The target is the bacterial nucleoside triphosphate pyrophosphohydrolase/pyrophosphatase MazG.

Target sequence: MWDREQTHESLIRYLEEETGEFIQAVKSRDTENMKEELGDILLQVMFHSQIAKKNGKFTIDDVIDTLVSKLKRRHPHVFAGKKVDSVKEILNNWKEIKKLERRS

Starting binder sequence: QRRRRRRFFRHLREYVRMFGPEDVLEAFEDAAGAMERLVERLKRETGSEELVRPFERAARAMRRLLEEVRREINQ

Computed backbone of the complex, before any changes:
């Protein structure tokens, strides 16, 4: 009864459109449209995750777990329970880790 | 008698047309639940209320949005 079954490919153009409109809102300093387009991008994350769930591939929980795993690797002091004295210290540590990664 | 335009709910109706109401509800239920589970995980793993607080606010916002979506779809 609903429209044709949606796929990752059938939604890609909406992701392109919403991302493009967010970029234009930033360039024109249109903060109201920036908020709306970020909401639309959030919907894309949710519905691509739903498609993947229906296809037995992954869920939005898996997406979040992947993100958390990446953050743990890049910010071990936060996830080891060690307190950091300032935001500057956190940002400086992240910059040093990225420099080492690039140098190989 | 013009209502304030709510672009989110106009797009929601488009997604209901594309996916059907059950799949749209499931997507919002999954997202709200996933945010709540993330908050619980961060509480356990970091022990930092300050770090967790913005995620708690996001999870509450997502739960409220799910409730609004349920009312809209069941109408």
């Amino acid at each position: 009864m609903w429209d044709r079954e949606q796929t990752h490919e059938s939604l890609i153009r909406y992701l392109e459109e919403e991302t493009g409109e967010f970029i234009q809102a930033v360039k024109s300093r249109d903060t109201e449209n920036m908020k709306e387009e970020l909401g639309d991008i959030l919907l894309q994350v949710m519905f691509h995750s739903q498609i993947a769930k229906k296809n037995g591939k992954f869920t939005i929980d898996d997406v979040i777990d992947t993100l958390v795993s990446k953050l743990k690797r890049r910010h071990p002091h936060v996830f080891a329970g060690k307190k950091v004295d300032s935001v500057k210290e956190i940002l400086n540590n992240w910059k040093e880790i990225k420099k080492l990664e690039r140098r190989s | 008698q013009r209502r304030r335009r709510r672009r989110f709910f106009r797009h929601l109706r488009e997604y209901v047309r594309m996916f059907g109401p059950e799949d749209v509800l499931e997507a919002f239920e999954d997202a709200a639940g996933a945010m709540e589970r993330l908050v619980e995980r961060l509480k356990r793993e970091t022990g930092s209320e300050e770090l967790v607080r913005p995620f708690e606010r996001a999870a509450r916002a997502m739960r409220r949005l799910l409730e609004e979506v349920r009312r809209e779809i069941n109408q």

All structures and binding effects here are computational predictions, not experimental measurements.

After F8R, E26D and D30T, does the binder bind the target more or less avidly?

Prediction: Less avidly, it seems. Originally, binder Phe8 rests against target Leu43, while binder Glu26 and Asp30 form salt bridges with target Lys53. This design cannot be placed reliably, perhaps because it puts a charge against a hydrophobic residue and disturbs both bridges. The starting binder remains the parent sequence, the best so far, on which the next design is built and judged.

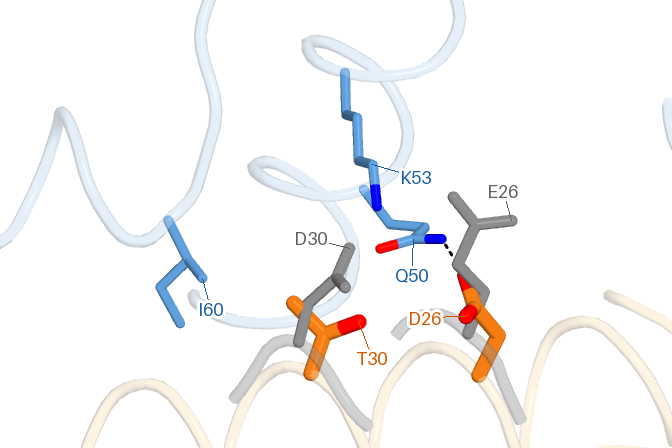
D30T and E26D near target Gln50, Lys53 and Ile60, with old side chains gray, new ones orange and target residues blue. Each close-up shows one of several predicted models, with close polar atoms joined by dashes; a bond that most other predictions lack is treated as absent in the text.

Would you call the design with Y15R, M18L and R37K a gain or a loss for binding?

Prediction: Seemingly a loss, so the parent sequence stays. Tyr15, in the binder's first helix, lies against target Leu43 and Phe47 and hydrogen-bonds to target Gln44. Arginine probably suits that largely nonpolar surface poorly. The other substitutions are conservative, but without a dependable model of the complex, blame is uncertain.

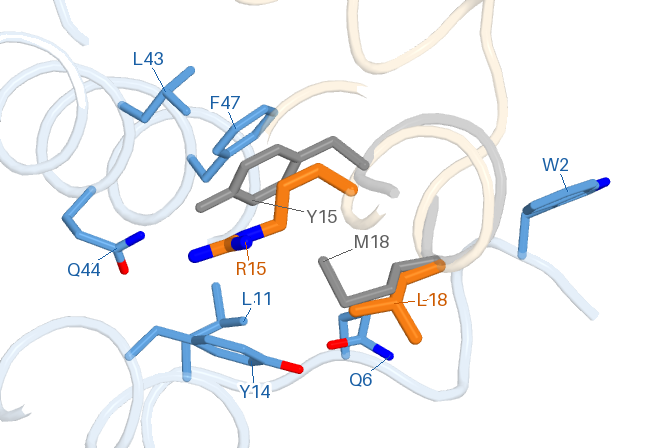
Y15R and M18L near target Gln6, Tyr14, Leu43, Gln44 and Phe47.

Do E14F, D23E and A27V weaken or strengthen binding to the target?

Prediction: They strengthen it, and this design becomes the parent sequence. Binder Phe14 meets target Tyr14, where glutamate had no lasting contact. In the binder's second helix, the longer Glu23 keeps the salt bridge to target Lys54 and adds a hydrogen bond to target Gln50. Binder Val27 reaches target Met46 as well as Phe47 and Gln50. Any of these could contribute.

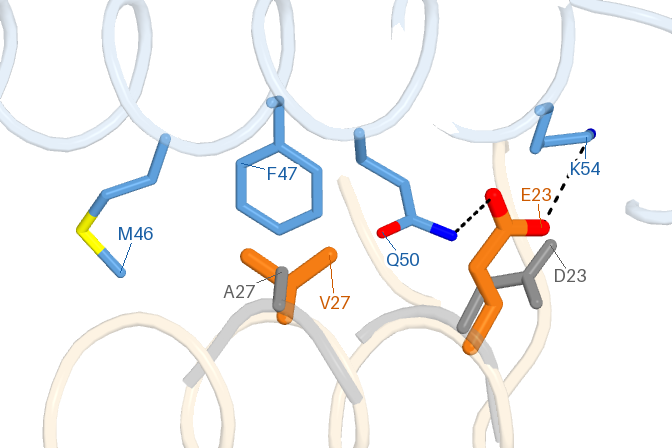
D23E and A27V beside target Met46, Phe47, Gln50 and Lys54.

Are R2Y, M18E and L51E favourable or unfavourable for binding?

Prediction: Unfavourable, and they are dropped. Binder Glu18 hydrogen-bonds to target Gln6 but lacks methionine's contact with target Leu11. Binder Glu51 gives up leucine's packing against target Ile90 and only grazes target Val78. Binder position 2 has no stable partner either way, so lost hydrophobic contact is the likely cost.

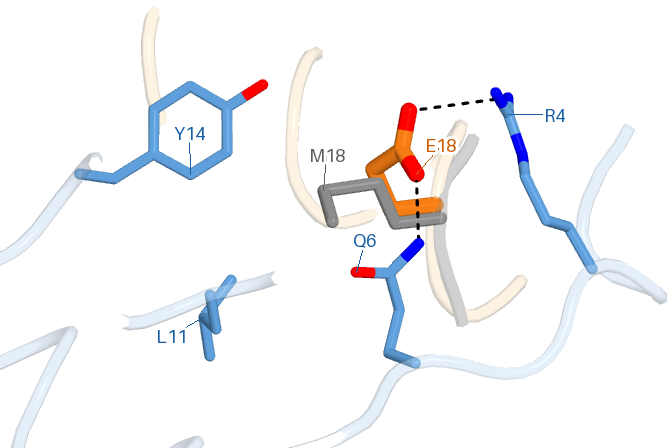
M18E among target Arg4, Gln6, Leu11 and Tyr14.

Is binding to the target worse or better with Y15T, F19V and P21W?

Prediction: Far worse, so the parent sequence stands. In it, binder Tyr15 and Phe19 together cover target Leu43, Phe47 and Ile51, and binder Pro21 touches target Trp2. No reliable arrangement emerges for the new design. Small branched side chains probably cannot replace the aromatic rings, and tryptophan may crowd proline's place.

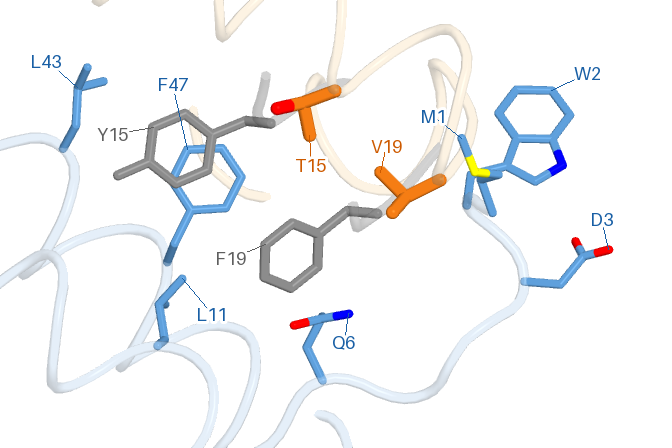
F19V and Y15T, laid onto the earlier design's pose, near target Trp2, Gln6, Leu11, Leu43 and Phe47.

Do F14K and S48N hurt binding?

Prediction: No, they help, and both are kept. Binder Lys14 still lies along target Tyr14 and adds a salt bridge to target Glu18, while binder Phe19 picks up target Leu11. In a binder loop, Asn48 brushes target Val78, where serine brushed target Val84. Either substitution could be responsible.

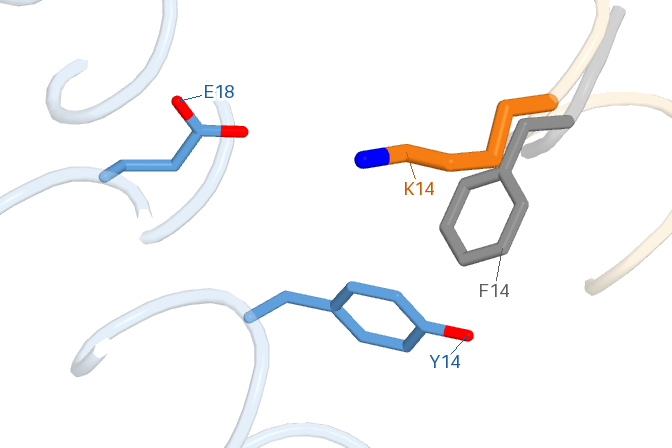
F14K beside target Tyr14 and Glu18.

After E26N and D30E, does the binder hold the target more or less avidly?

Prediction: Far less avidly, it seems, and neither is kept. Binder Glu30 maintains a salt bridge to target Lys53, but the neutral Asn26 loses the other one. Binder Glu23 also parts from target Lys54. This suggests that the two lysines need a well-placed cluster of acids.

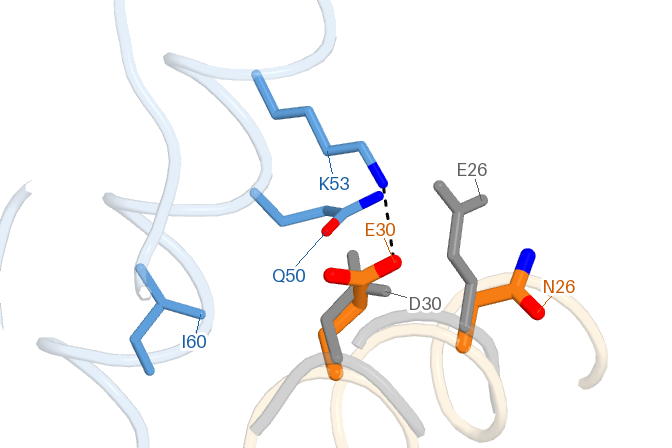
D30E and E26N near target Gln50, Lys53 and Ile60.

In your view, is the design with R7H, H11Q and A31T a gain or a loss for binding?

Prediction: Seemingly a gain, giving a new parent sequence. Binder His7 gives up arginine's salt bridge to target Glu36 but still touches it, and both His7 and Gln11 now hydrogen-bond to target Asp40. Binder Thr31 meets target Met46, as alanine did. The new hydrogen bonds may outweigh the lost bridge.

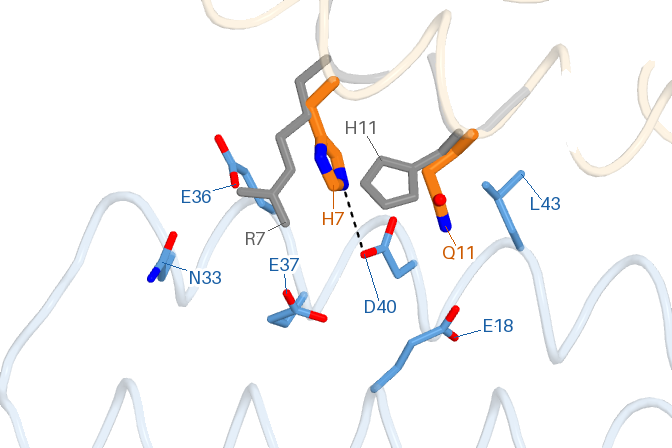
R7H and H11Q near target Asn33, Glu36, Glu37 and Asp40.

Do Q11K and V27H weaken or strengthen binding?

Prediction: They weaken it greatly and are discarded. Binder Gln11 had bonded to target Asp40, and binder Val27 had fitted against target Met46, Phe47 and Gln50. Lysine could in principle pair with aspartate, so the bulky, polar histidine is the likelier culprit, though this design's placement is too uncertain to tell.

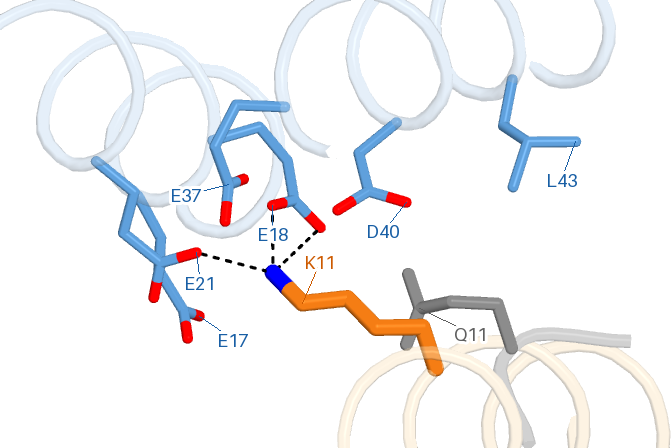
Q11K near target Glu18, Glu37, Asp40 and Leu43.

Are H7R, E23D and T31A favourable or unfavourable for binding?

Prediction: Unfavourable, so the parent sequence is unchanged. Binder Arg7 forms salt bridges with target Glu36, Glu37 and Asp40, but the shorter binder Asp23 loses target Gln50. Binder Ala31 still touches target Met46, while binder Ala34 leaves target Asp61. The extra charge pairs apparently do not compensate.

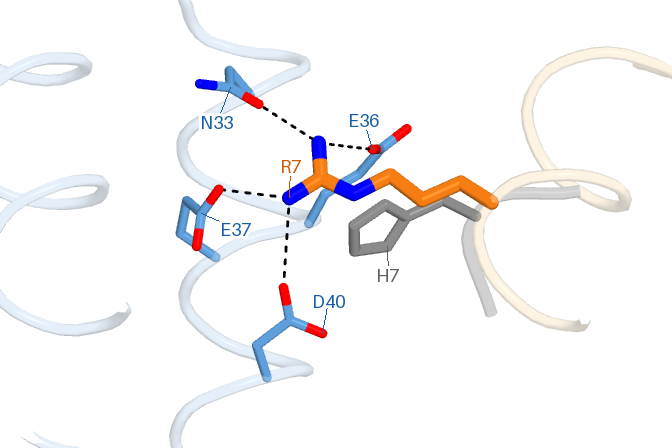
H7R among target Asn33, Glu36, Glu37 and Asp40.

Is binding worse or better with Q1S, R4L and V52I?

Prediction: Better, and all three carry forward. Binder Arg4 sat near the similarly charged target Lys35. Leucine instead nestles against target Lys35 and Glu36, plausibly replacing repulsion with packing. Binder Ser1 only skims target Glu32, and binder Ile52 has no regular partner. Elsewhere, binder Phe8 and Asn48 gain contacts with target Leu43 and Gly81, respectively.

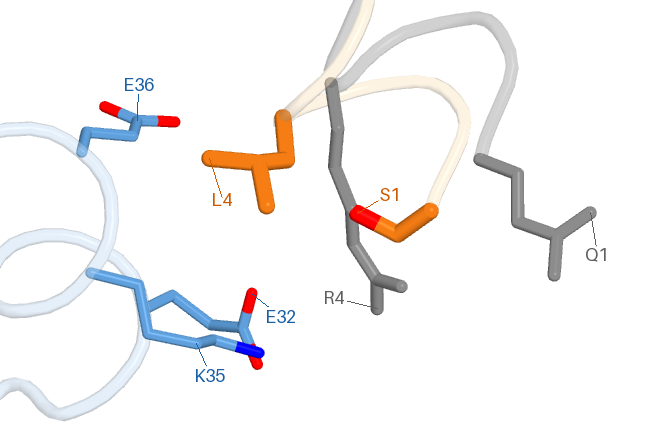
R4L and Q1S near target Glu32, Lys35 and Glu36.

Do M18L, M35L and P54A hurt binding?

Prediction: No, binding is essentially unchanged, and the parent sequence stays. Binder Leu18 keeps target Gln6 and trades target Leu11 for Tyr14, which binder Lys14 also regains. Binder position 35 still only grazes target Ile64, and position 54 remains without a steady contact. These positions seem to tolerate such nonpolar exchanges.

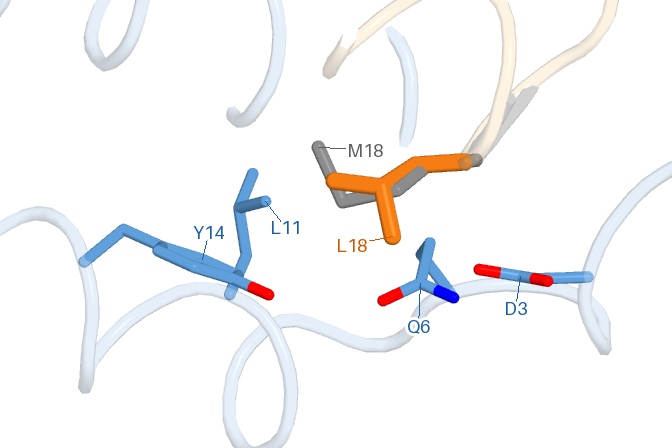
M18L among target Asp3, Gln6, Leu11 and Tyr14.

After K14F, E36N and R71E, does the binder bind more or less avidly?

Prediction: Apparently neither, and they are not adopted. Binder Phe14 exchanges the salt bridge to target Glu18 for packing against target Tyr14, perhaps an even trade. Binder positions 36 and 71 make no persistent contact. Binder Phe8 and Phe19 lose target Leu43 and Leu11, respectively, without evident net cost.

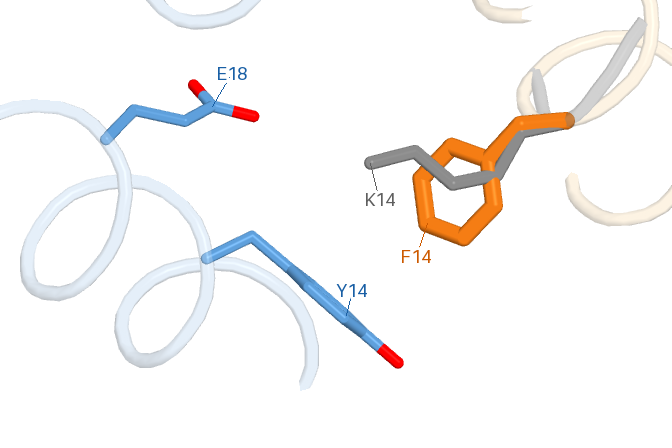
K14F beside target Tyr14 and Glu18.

Would you judge the design with Q11N, P21A and E23D a gain or a loss for binding?

Prediction: Seemingly a loss, and it is set aside. Binder Asn11 hydrogen-bonds to target Asp40, but binder Ala21 loses target Trp2, and binder Asp23 again falls short of target Gln50. Binder Leu4, Phe28 and Asn48 also shed contacts, so the cost may be spread out.

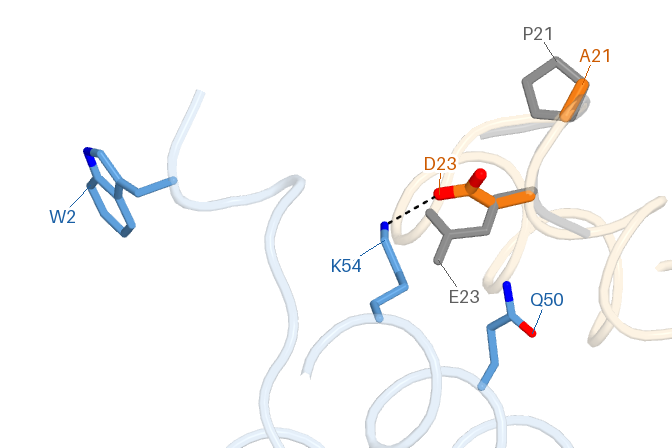
E23D and P21A near target Trp2, Gln50 and Lys54.

Do H7N, N48M and E49S weaken or strengthen binding?

Prediction: They weaken it and are not kept. Binder Asn7 still touches target Glu36 but misses Asp40. Binder Met48 lacks asparagine's hydrogen bond to the target Val78 backbone, and binder Thr46 and Leu51 both lose target Phe79, suggesting that Asn48 anchors this loop. Binder position 49 has no steady partner either way.

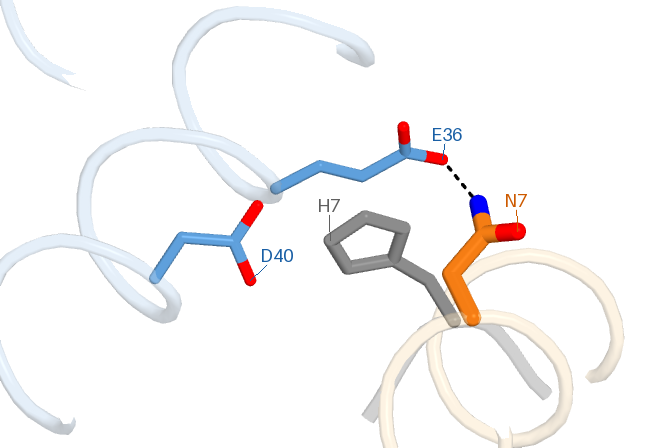
H7N beside target Glu36 and Asp40.

Are K14F and M18L favourable or unfavourable for binding?

Prediction: Neither; they look neutral, and the parent sequence stays. Binder Phe14 again swaps target Glu18 for Tyr14, while binder Leu18 retains only target Gln6. This tolerance at position 14 hints that S48N contributed to the earlier gain it shared with F14K.

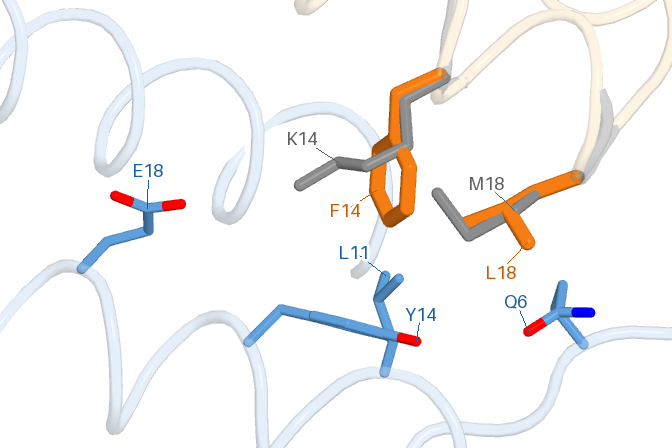
M18L and K14F near target Gln6, Leu11, Tyr14 and Glu18.

The best design overall carries Q1S, R4L, R7H, H11Q, E14K, D23E, A27V, A31T, S48N and V52I. It has a confidently modelled interface and is predicted to bind far better than the starting binder.

Final sequence: SRRLRRHFFRQLRKYVRMFGPEEVLEVFEDTAGAMERLVERLKRETGNEELIRPFERAARAMRRLLEEVRREINQ

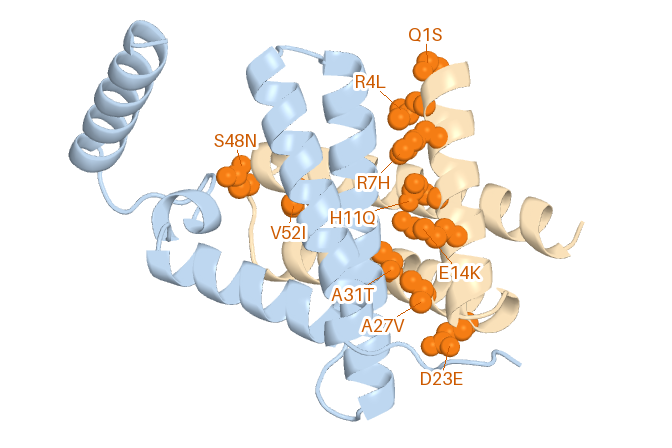
The final complex, with the target pale blue, the binder pale orange and side chains that differ from the start as orange spheres.

Because substitutions came in groups, individual preferences are inferences. The predictions favour covering target Leu43, Met46, Phe47 and Ile51 with the binder's aromatic Phe8, Tyr15, Phe19 and Phe28 and compact Val27, with binder Pro21 against target Trp2. They favour acids at binder positions 23, 26 and 30 facing target Lys53 and Lys54, with glutamate at 23 to reach target Gln50.

At the edges, they favour a nonpolar binder Leu4 beside target Lys35, polar binder His7 and Gln11 at target Asp40, and binder Asn48 bonding to the target Val78 backbone. Binder position 14 appears to accept lysine or phenylalanine, and 18 methionine or leucine. The predictions argue against charges at binder positions 8, 15, 18 and 51, shrinking the central aromatics, a bulky polar residue at 27, and shortening or neutralising the acids at 23 and 26.